# Side-chain swaps in a nanobody against an Imm33 domain protein

The target is a bacterial immunity protein Imm33 domain-containing protein.

Target sequence: MAKKIFKLSADEIVSFVPGYGGCIASDRITVDGAPVGYMYRDAPFRPEDSGWCFLAGDEDEAYMADETKHEVYDVNTIANYDPDIVPFLDAEEGSHFARDEDGIFQPVEEDDEEEGDD

Starting nanobody, numbered sequentially along its chain: QVQLQESGGGLVQPGGSLRLSCAASGSISRILSVGWYRQTPGNQRELVATIRVAGLTAYADSLKGRFTISRENAENTVYLQMNSLKPEDTAIYYCKYSTILSLFSVADYWGQGTQVTVSS

Predicted starting complex, target first:
């Protein structure tokens, strides 16, 4: 059984933004302590699924595909790791954000939303 | 450039099974999600199943374990195993890959669709 040592203990997680539901986050954030560098919201299937995914932004394809390098968390937990995500949590499904060189989250546009086949 | 090719659709009796495939040609990396959507005439596309980052899967509640999404990383191919098919599953099925091109550019790639028809 793989055992991870998280940067924040359960005692360090406070109720900051409860009620958003579950999300996926990279171990780069919760284990290695990197800030969130890329975040995006997929369509949730149910109320307990926020649709959010949080990445450091430096994960290569092998890391991103490795299920052992990620976990499901409450969104509140990831907000404790990086409070800068909080203003974006109500963004609509399909939203993507990345930090620029000044550390500010900026929208990322989907280039193929032009409705080509519709 | 990336092109997606769906296959495996067709006509099947109620209670039958089909396995859809979606093969990606070209170089795809940094995949945020892959998934299957379906669309009936006069309606919007609806999500069927996704594989999110790390291989974690999610399904629309209406499927109740009848469909299974899977992914073969070596060939960059995603599958949808559809069991216990019902007439209401009749639709055009589309695959979608969502990928990072750069930190400020993301691309969605859609297949052309494959028809699934469940008829008694």
């Amino acid at each position: 059984m793989a055992k991870k040592i998280f940067k924040l203990s359960a005692d360090e997680i406070v109720s900051f933004v409860p009620g958003y539901g579950g999300c996926i986050a990279s171990d780069r954030i919760t284990v290695d302590g990197a800030p969130v560098g890329y975040m995006y919201r997929d369509a949730p299937f149910r109320p307990e699924d926020s649709g959010w995914c949080f990445l450091a932004g430096d994960e290569d394809e092998a890391y991103m595909a490795d299920e052992t390098k990620h976990e499901v968390y409450d969104v509140n937990t990831i907000a404790n790791y990086d409070p800068d995500i909080v203003p974006f949590l109500d963004a609509e499904e399909g939203s993507h954000f990345a930090r620029d060189e000044d550390g500010i989250f900026q929208p990322v546009e989907e280039d193929d939303e032009e409705e080509g086949d519709d | 450039q990336v092109q997606l090719q769906e296959s495996g659709g067709g006509l099947v009796q109620p209670g039958g099974s089909l396995r859809l495939s979606c093969a990606a040609s070209g170089s795809i990396s940094r995949i945020l999600s892959v998934g299957w959507y379906r669309q009936t005439p006069g309606n919007q596309r609806e999500l069927v199943a996704t594989i999110r980052v790390a291989g974690l899967t999610a399904y629309a509640d209406s499927l109740k374990g009848r469909f299974t999404i899977s992914r073969e990383n070596a060939e960059n191919t995603v599958y949808l195993q559809m069991n216990s098919l019902k007439p209401e599953d009749t639709a055009i099925y589309y695959c979608k890959y969502s990928t990072i091109l750069s930190l400020f550019s993301v691309a969605d790639y859609w297949g052309q669709g494959t028809q699934v028809t469940v008829s008694s």

All structures and effects here are computed by comparing predicted interfaces, and none is measured.

## CDR3 and CDR2 at the hydrophobic contacts

The first step is p.Ile100Met in CDR3, where the isoleucine packs against target Tyr38. Under this swap, the predicted affinity moves upward, and the variant becomes the template, the best design so far. Met100 keeps the Tyr38 contact, binder Leu103 joins it there, and binder Arg30 gains packing on target Asp60 and Glu61. An unbranched, flexible side chain may let its neighbours settle closer around the ring.

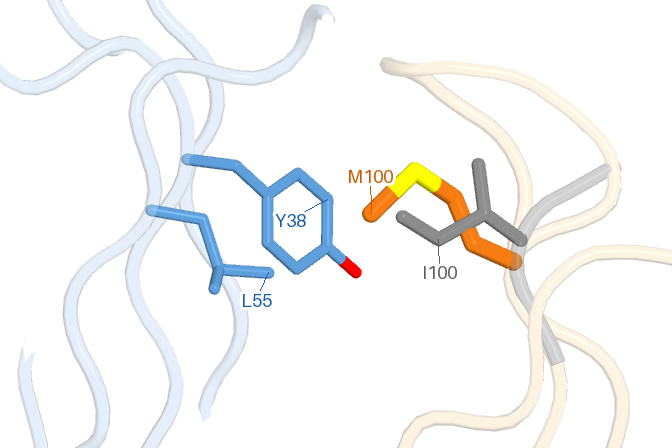
The p.Ile100Met swap near target Tyr38 and Leu55, with the old side chain gray, the new one orange and target residues blue. Only one of the repeated predictions is pictured each time, with dashes for its possible hydrogen bonds; the discussion ignores those that don't recur across predictions.

Next is p.Leu56Ile in CDR2, where the leucine rests on target Ile24. The variant shows better predicted binding and is carried forward. Ile56 touches the same residue, while binder Arg52 adds a salt bridge to target Asp42 and packing on target Cys53, and binder Ala60 reaches target Phe45. Branching nearer the backbone may adjust how the whole loop sits.

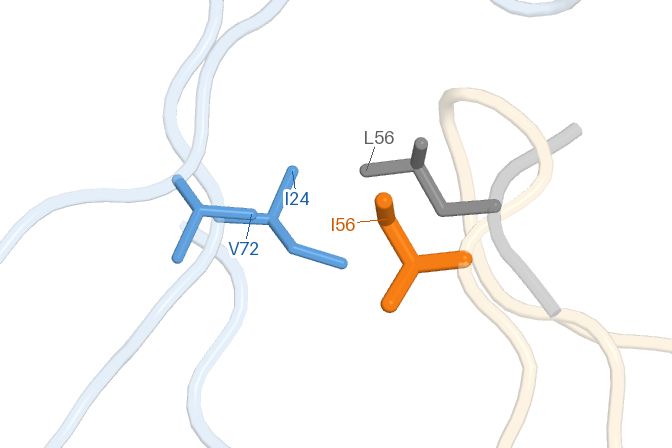
The p.Leu56Ile swap with target Ile24 and Val72.

In the same loop, p.Ala54Gly removes a methyl group that touches target Glu67 and His70. Once it is made, the modelled interaction is strengthened, and the template takes on the glycine. Gly54 forms a backbone-to-backbone hydrogen bond with target Met64, and binder Val53 gains contact with target Leu55. Glycine's small size and conformational freedom probably allow a closer approach.

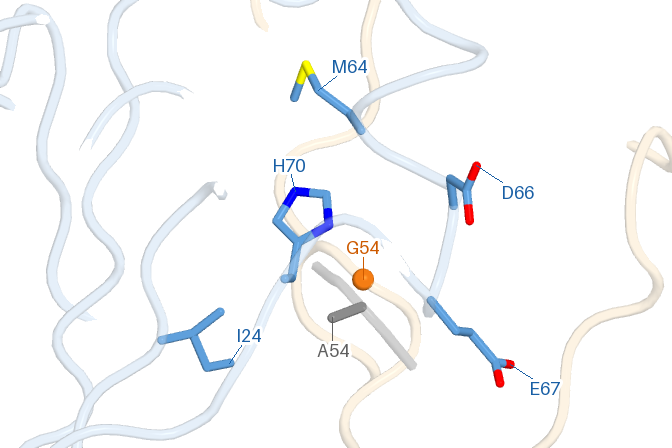
The p.Ala54Gly swap with target Met64, Glu67 and His70.

## CDR1 and CDR3 beside acidic loops

The following step is p.Ser33Asn/p.Val106Arg. Ser33 in CDR1 only grazes target Asp42, and Val106 in CDR3 lies against target His96 and Val108. Versus the template, the pair is predicted to bind better, so both swaps are kept. Asn33 hydrogen-bonds to Asp42, while binder Thr50 loses its bond to that residue. Arg106 retains the valine's contacts, packs on target Glu110 and pairs its backbone with that of target Asp111. Asparagine's reach and arginine's charge plausibly suit these acidic loops, but neither swap can be credited alone.

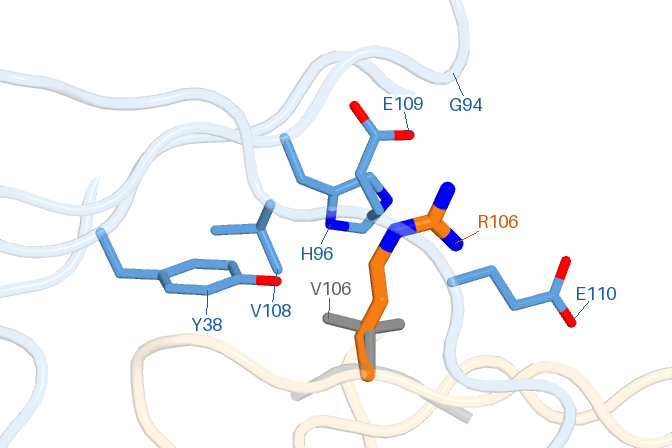
The p.Val106Arg swap with target His96, Val108, Glu109 and Glu110.

## CDR2 along the target's Phe45 loop

The swap p.Tyr59Asn replaces a tyrosine that hardly meets target Phe45. If you make it, predicted binding stays put, and so does the template. Asn59 hydrogen-bonds through its backbone to target Arg46, a contact that needs no particular side chain.

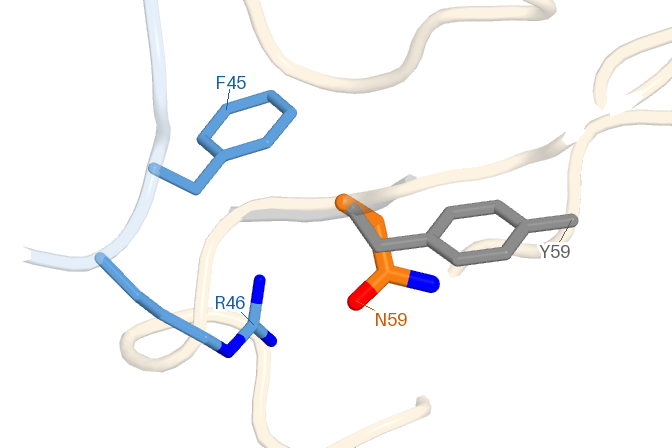
The p.Tyr59Asn swap with target Phe45 and Arg46.

One position back, p.Ala58Leu enlarges a residue already touching target Phe45. Under this swap, the computed affinity does not move appreciably, and alanine stays. Leu58 packs on the same ring, as does binder Thr50, so alanine may already supply the useful contact.

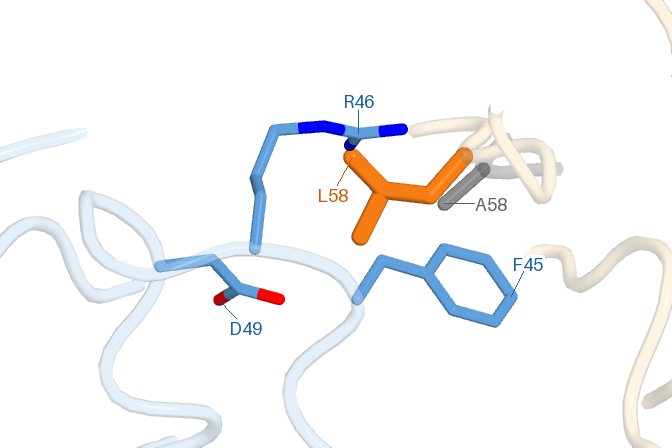
The p.Ala58Leu swap with target Phe45, Arg46 and Asp49.

With p.Tyr59Leu, the tyrosine at the fringe of target Phe45 becomes aliphatic. The variant shows essentially unchanged binding in the prediction and is set aside. Leu59 makes the same backbone bond to target Arg46 as asparagine does, suggesting that this side chain matters little.

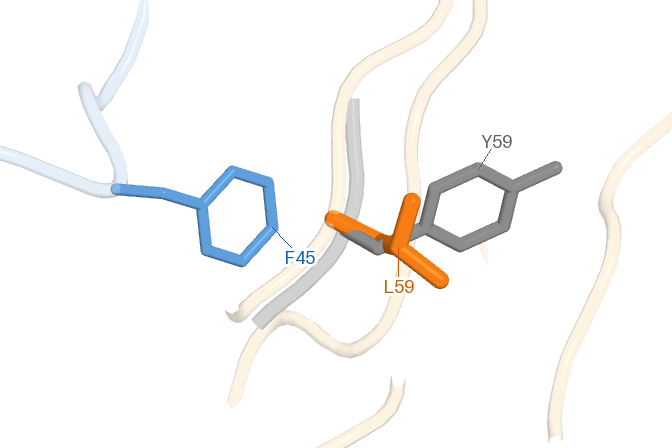
The p.Tyr59Leu swap with target Phe45.

Thr50 also just brushes target Phe45, and p.Thr50Arg puts a long, charged side chain there. Once it is made, the predicted interaction is preserved as in the template, which keeps threonine. Arg50 packs on target Asp42 and hydrogen-bonds to the backbone of target Ala43, but binder Val53 loses target Met64. Binder Asn33 and Arg52 already engage Asp42, perhaps leaving little to gain.

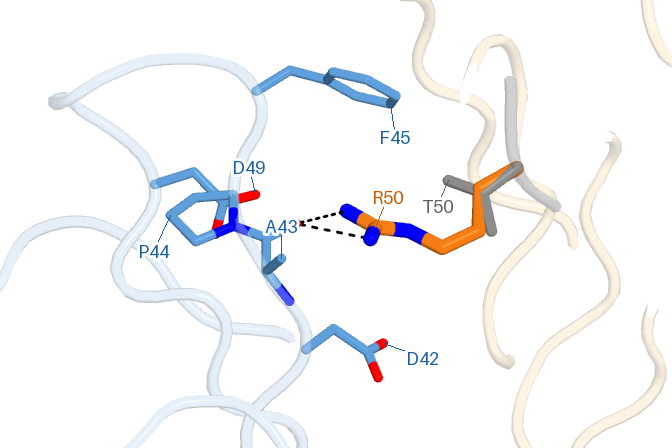
The p.Thr50Arg swap with target Asp42, Ala43 and Phe45.

The step p.Ala58Met returns to the alanine on target Phe45. Versus the template, it is expected to bind about equally well and is not adopted. Met58 spans Phe45 and target Asp49. As with leucine, there seems to be room for bulk but no reward.

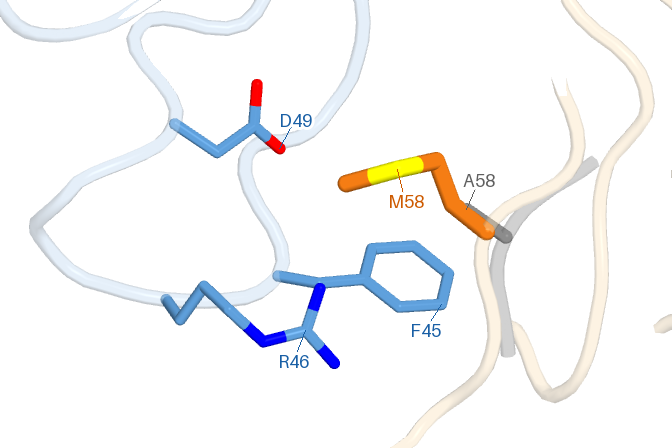
The p.Ala58Met swap with target Phe45, Arg46 and Asp49.

## CDR1 near target Glu61

The swap p.Arg30Ser shortens a residue that hydrogen-bonds to the backbones of target Gly57 and Glu59 and lies across target Asp60, Glu61 and Met64. If you make it, modelled binding stays about level, and the template retains arginine. Ser30 is left with only glancing contacts, while binder Met100 picks up Met64. The contacts do not explain why so much can be shed without a clear cost.

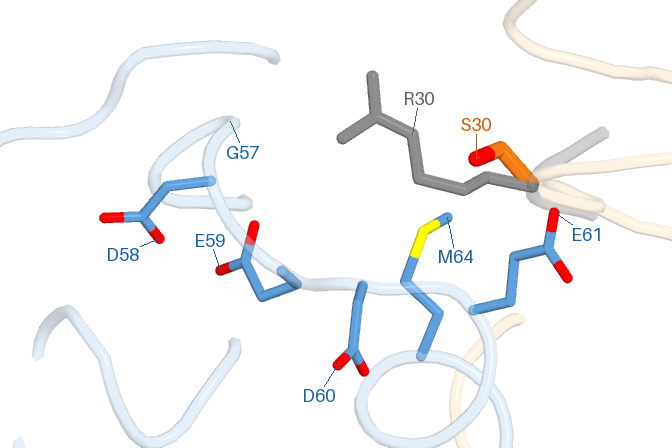
The p.Arg30Ser swap with target Gly57, Glu59, Asp60, Glu61 and Met64.

Next door, p.Ser29Asp adds negative charge at a serine that skims target Glu61. Under this swap, the predicted affinity holds steady, leaving the template as it is. Asp29 is equally peripheral, probably too exposed to solvent for repulsion to matter.

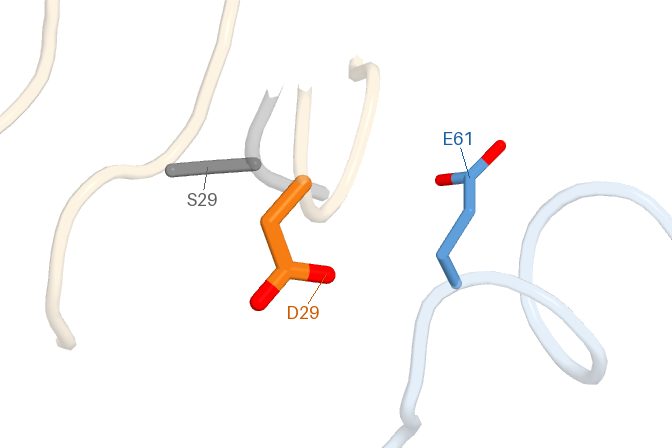
The p.Ser29Asp swap with target Glu61.

## Across the three CDRs

In CDR3, p.Ser105Arg/p.Arg106Pro alters two neighbours. Ser105 hydrogen-bonds to target Asp111, while Arg106 bonds to that residue's backbone and packs on target His96, Val108 and Glu110. The variant shows poorer predicted binding and is dropped. Arg105 finds no stable partner, Pro106 keeps only Val108, and binder Asp108 loses its backbone bond to Glu110. Proline lacks an amide hydrogen and restricts the backbone, which could disrupt this pairing, though the two swaps are not separated.

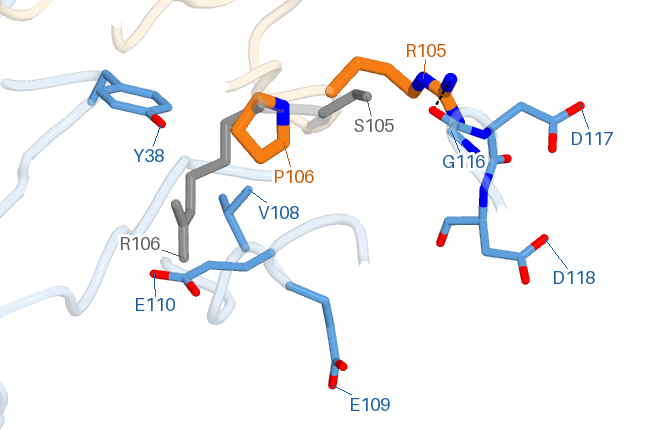
The p.Ser105Arg/p.Arg106Pro swaps with target Val108, Glu109 and Glu110.

In CDR1, p.Asn33Gln lengthens the amide that hydrogen-bonds to target Asp42. Once it is made, the computed interaction is largely preserved, and asparagine remains. Gln33 rests against Asp42 without the hydrogen bond, so that bond appears dispensable.

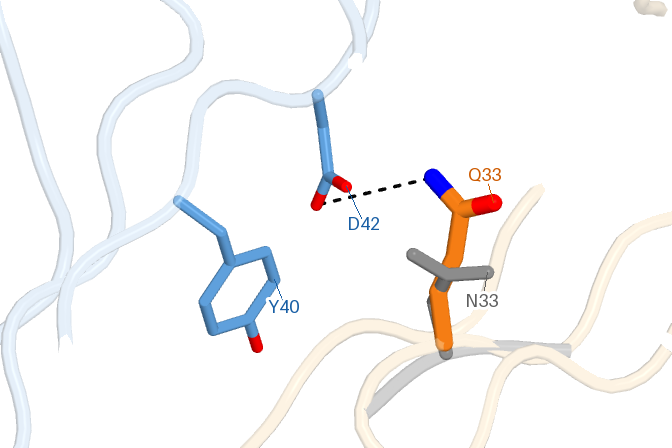
The p.Asn33Gln swap with target Tyr40 and Asp42.

The step p.Val53Pro/p.Ser98Leu spans CDR2 and CDR3. Val53 nestles among target Ile24, Cys53, Met64 and His70, whereas Ser98 scarcely reaches target His96. Versus the template, the pair is predicted to bind worse and is discarded. Pro53 trades Ile24 and Cys53 for target Tyr40, and Leu98 packs on Tyr40 and His96. Binder Asn33 also moves onto Tyr40, while binder Leu32 loses its backbone bond there. Crowding at the tyrosine or lost valine packing could be responsible.

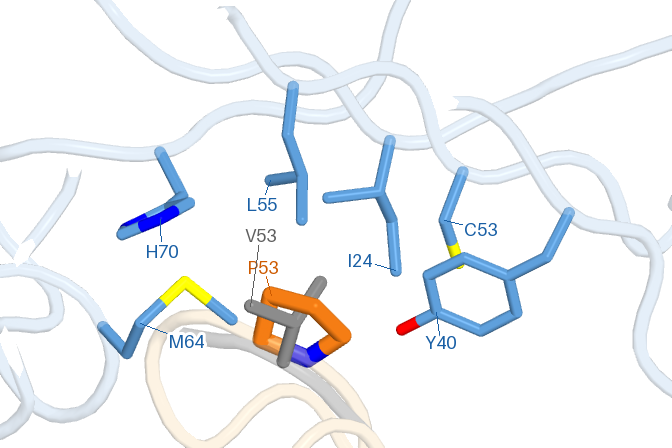
The p.Val53Pro swap with target Ile24, Tyr40, Cys53, Met64 and His70.

In CDR3, p.Leu103Met changes a leucine touching target Tyr38, Gly57 and Ala98. If you make this swap, expected binding stays put, and leucine is retained. Met103 lies on target Gly37 and Gly57 instead, apparently an even exchange of nonpolar contacts.

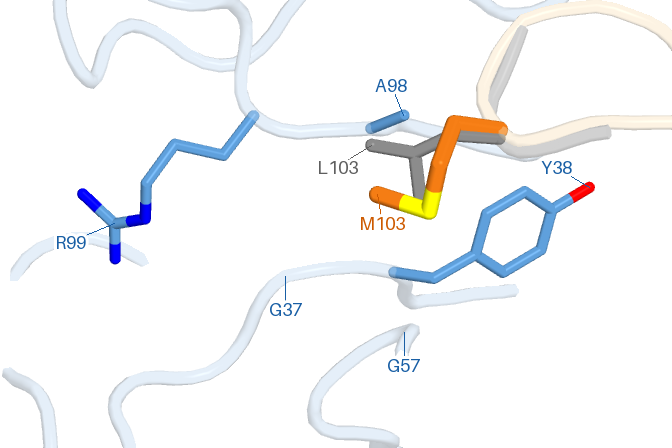
The p.Leu103Met swap with target Gly37, Tyr38, Gly57 and Ala98.

The CDR1 swap p.Ile31Ser replaces a residue that packs on target Glu61 and hydrogen-bonds to it through the backbone. Under it, the modelled affinity shows no real movement, so the template stands. Ser31 loses both contacts and only brushes target Met64, suggesting that they contribute little.

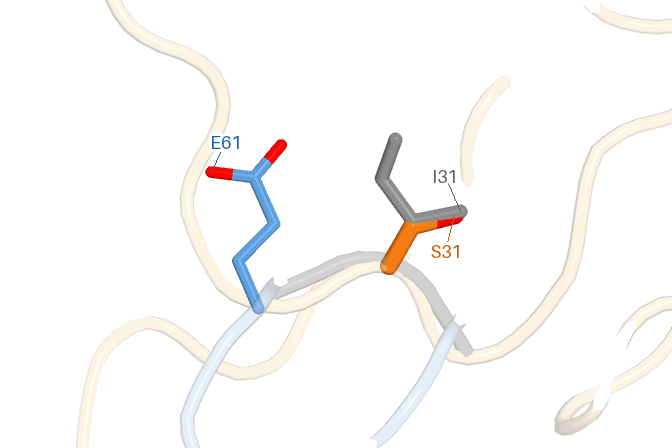
The p.Ile31Ser swap with target Glu61.

Now p.Val53Pro is made alone, at the valine surrounded by target Ile24, Cys53, Met64 and His70. The variant shows poorer binding in the model and is not kept. Pro53 again gives up Ile24 and Cys53 for target Tyr40, and binder Arg30 loses packing on target Glu61 and Met64. Proline is therefore enough for a predicted loss, probably because its ring fills this pocket less well and constrains CDR2. The effect of Leu98 alone remains unknown.

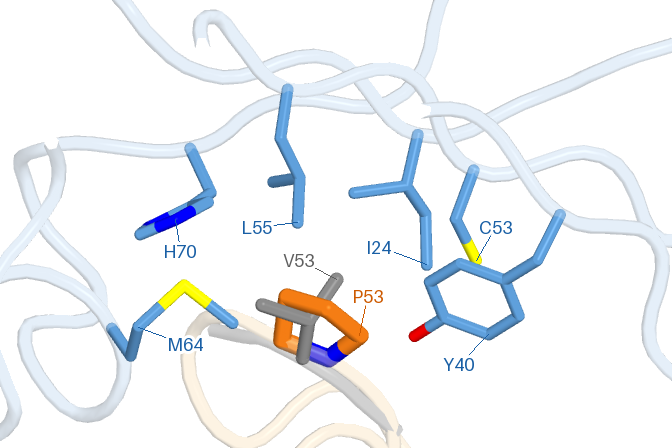
The single p.Val53Pro swap with target Ile24, Tyr40, Cys53, Met64 and His70.

The swap p.Ser105Tyr puts an aromatic ring in place of the CDR3 serine bonded to target Asp111. Once it is made, the predicted interaction is about as strong as in the template, which keeps serine. Tyr105 packs on target Glu109, and binder Phe104 and Arg106 form backbone bonds with that glutamate. Losing the serine's bond and the contacts of binder Asp108 with target Glu110 may offset these gains.

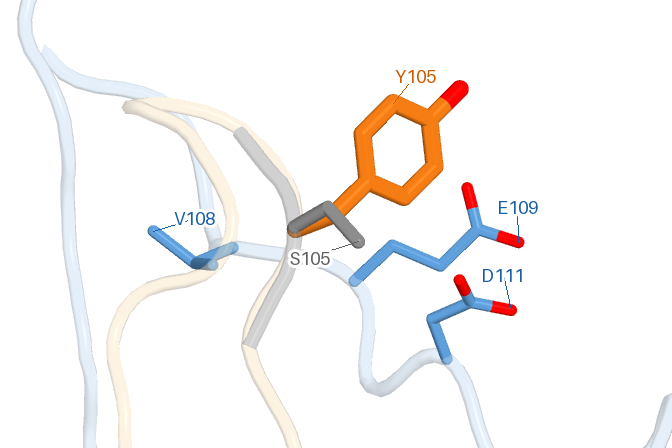
The p.Ser105Tyr swap with target Val108, Glu109 and Asp111.

## The whole interface

The best design carries p.Ser33Asn/p.Ala54Gly/p.Leu56Ile/p.Ile100Met/p.Val106Arg. It is predicted to bind far better than the starting nanobody, with a confidently modelled interface.

Final sequence: QVQLQESGGGLVQPGGSLRLSCAASGSISRILNVGWYRQTPGNQRELVATIRVGGITAYADSLKGRFTISRENAENTVYLQMNSLKPEDTAIYYCKYSTMLSLFSRADYWGQGTQVTVSS

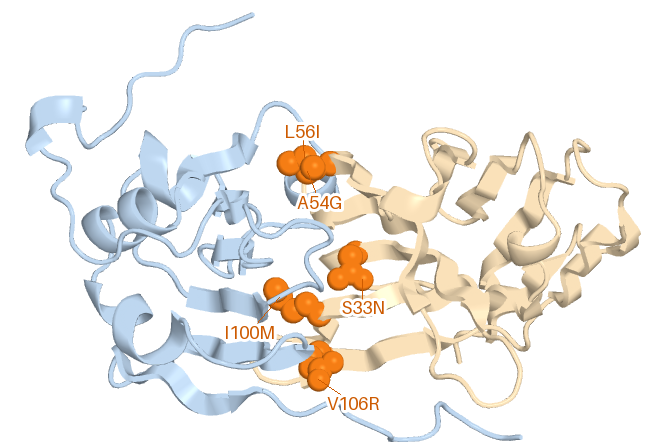
The final complex, with the target pale blue, the binder pale orange and the side chains that differ from the start as orange spheres.

The predictions favor a close fit to the target's hydrophobic residues. On the binder, that means flexible Met100 on target Tyr38, branched Val53 and Ile56 on target Ile24, and Gly54 bringing its backbone up to target Met64. At the acidic loops they favor Asn33 and Arg106 as a pair, with an amide beside target Asp42 and a long, basic side chain along target His96, Val108 and Glu110.

Other binder contacts support the modelled interface but are never tested by a swap. Leu32 packs on target Tyr38 and Tyr40, and Phe104 lies over target Ala98, Arg99 and Asp100. Arg52 forms salt bridges with target Asp42 and Asp49, and Arg71 forms one with target Glu61.

Binder positions 29, 30, 31, 50, 58, 59 and 103 tolerate the swaps tried, as do Gln33 and Tyr105, and extra bulk around target Phe45 brings no predicted gain. The predictions argue against proline at binder position 53, and against combining Arg105 with Pro106 where CDR3 pairs with the target's backbone.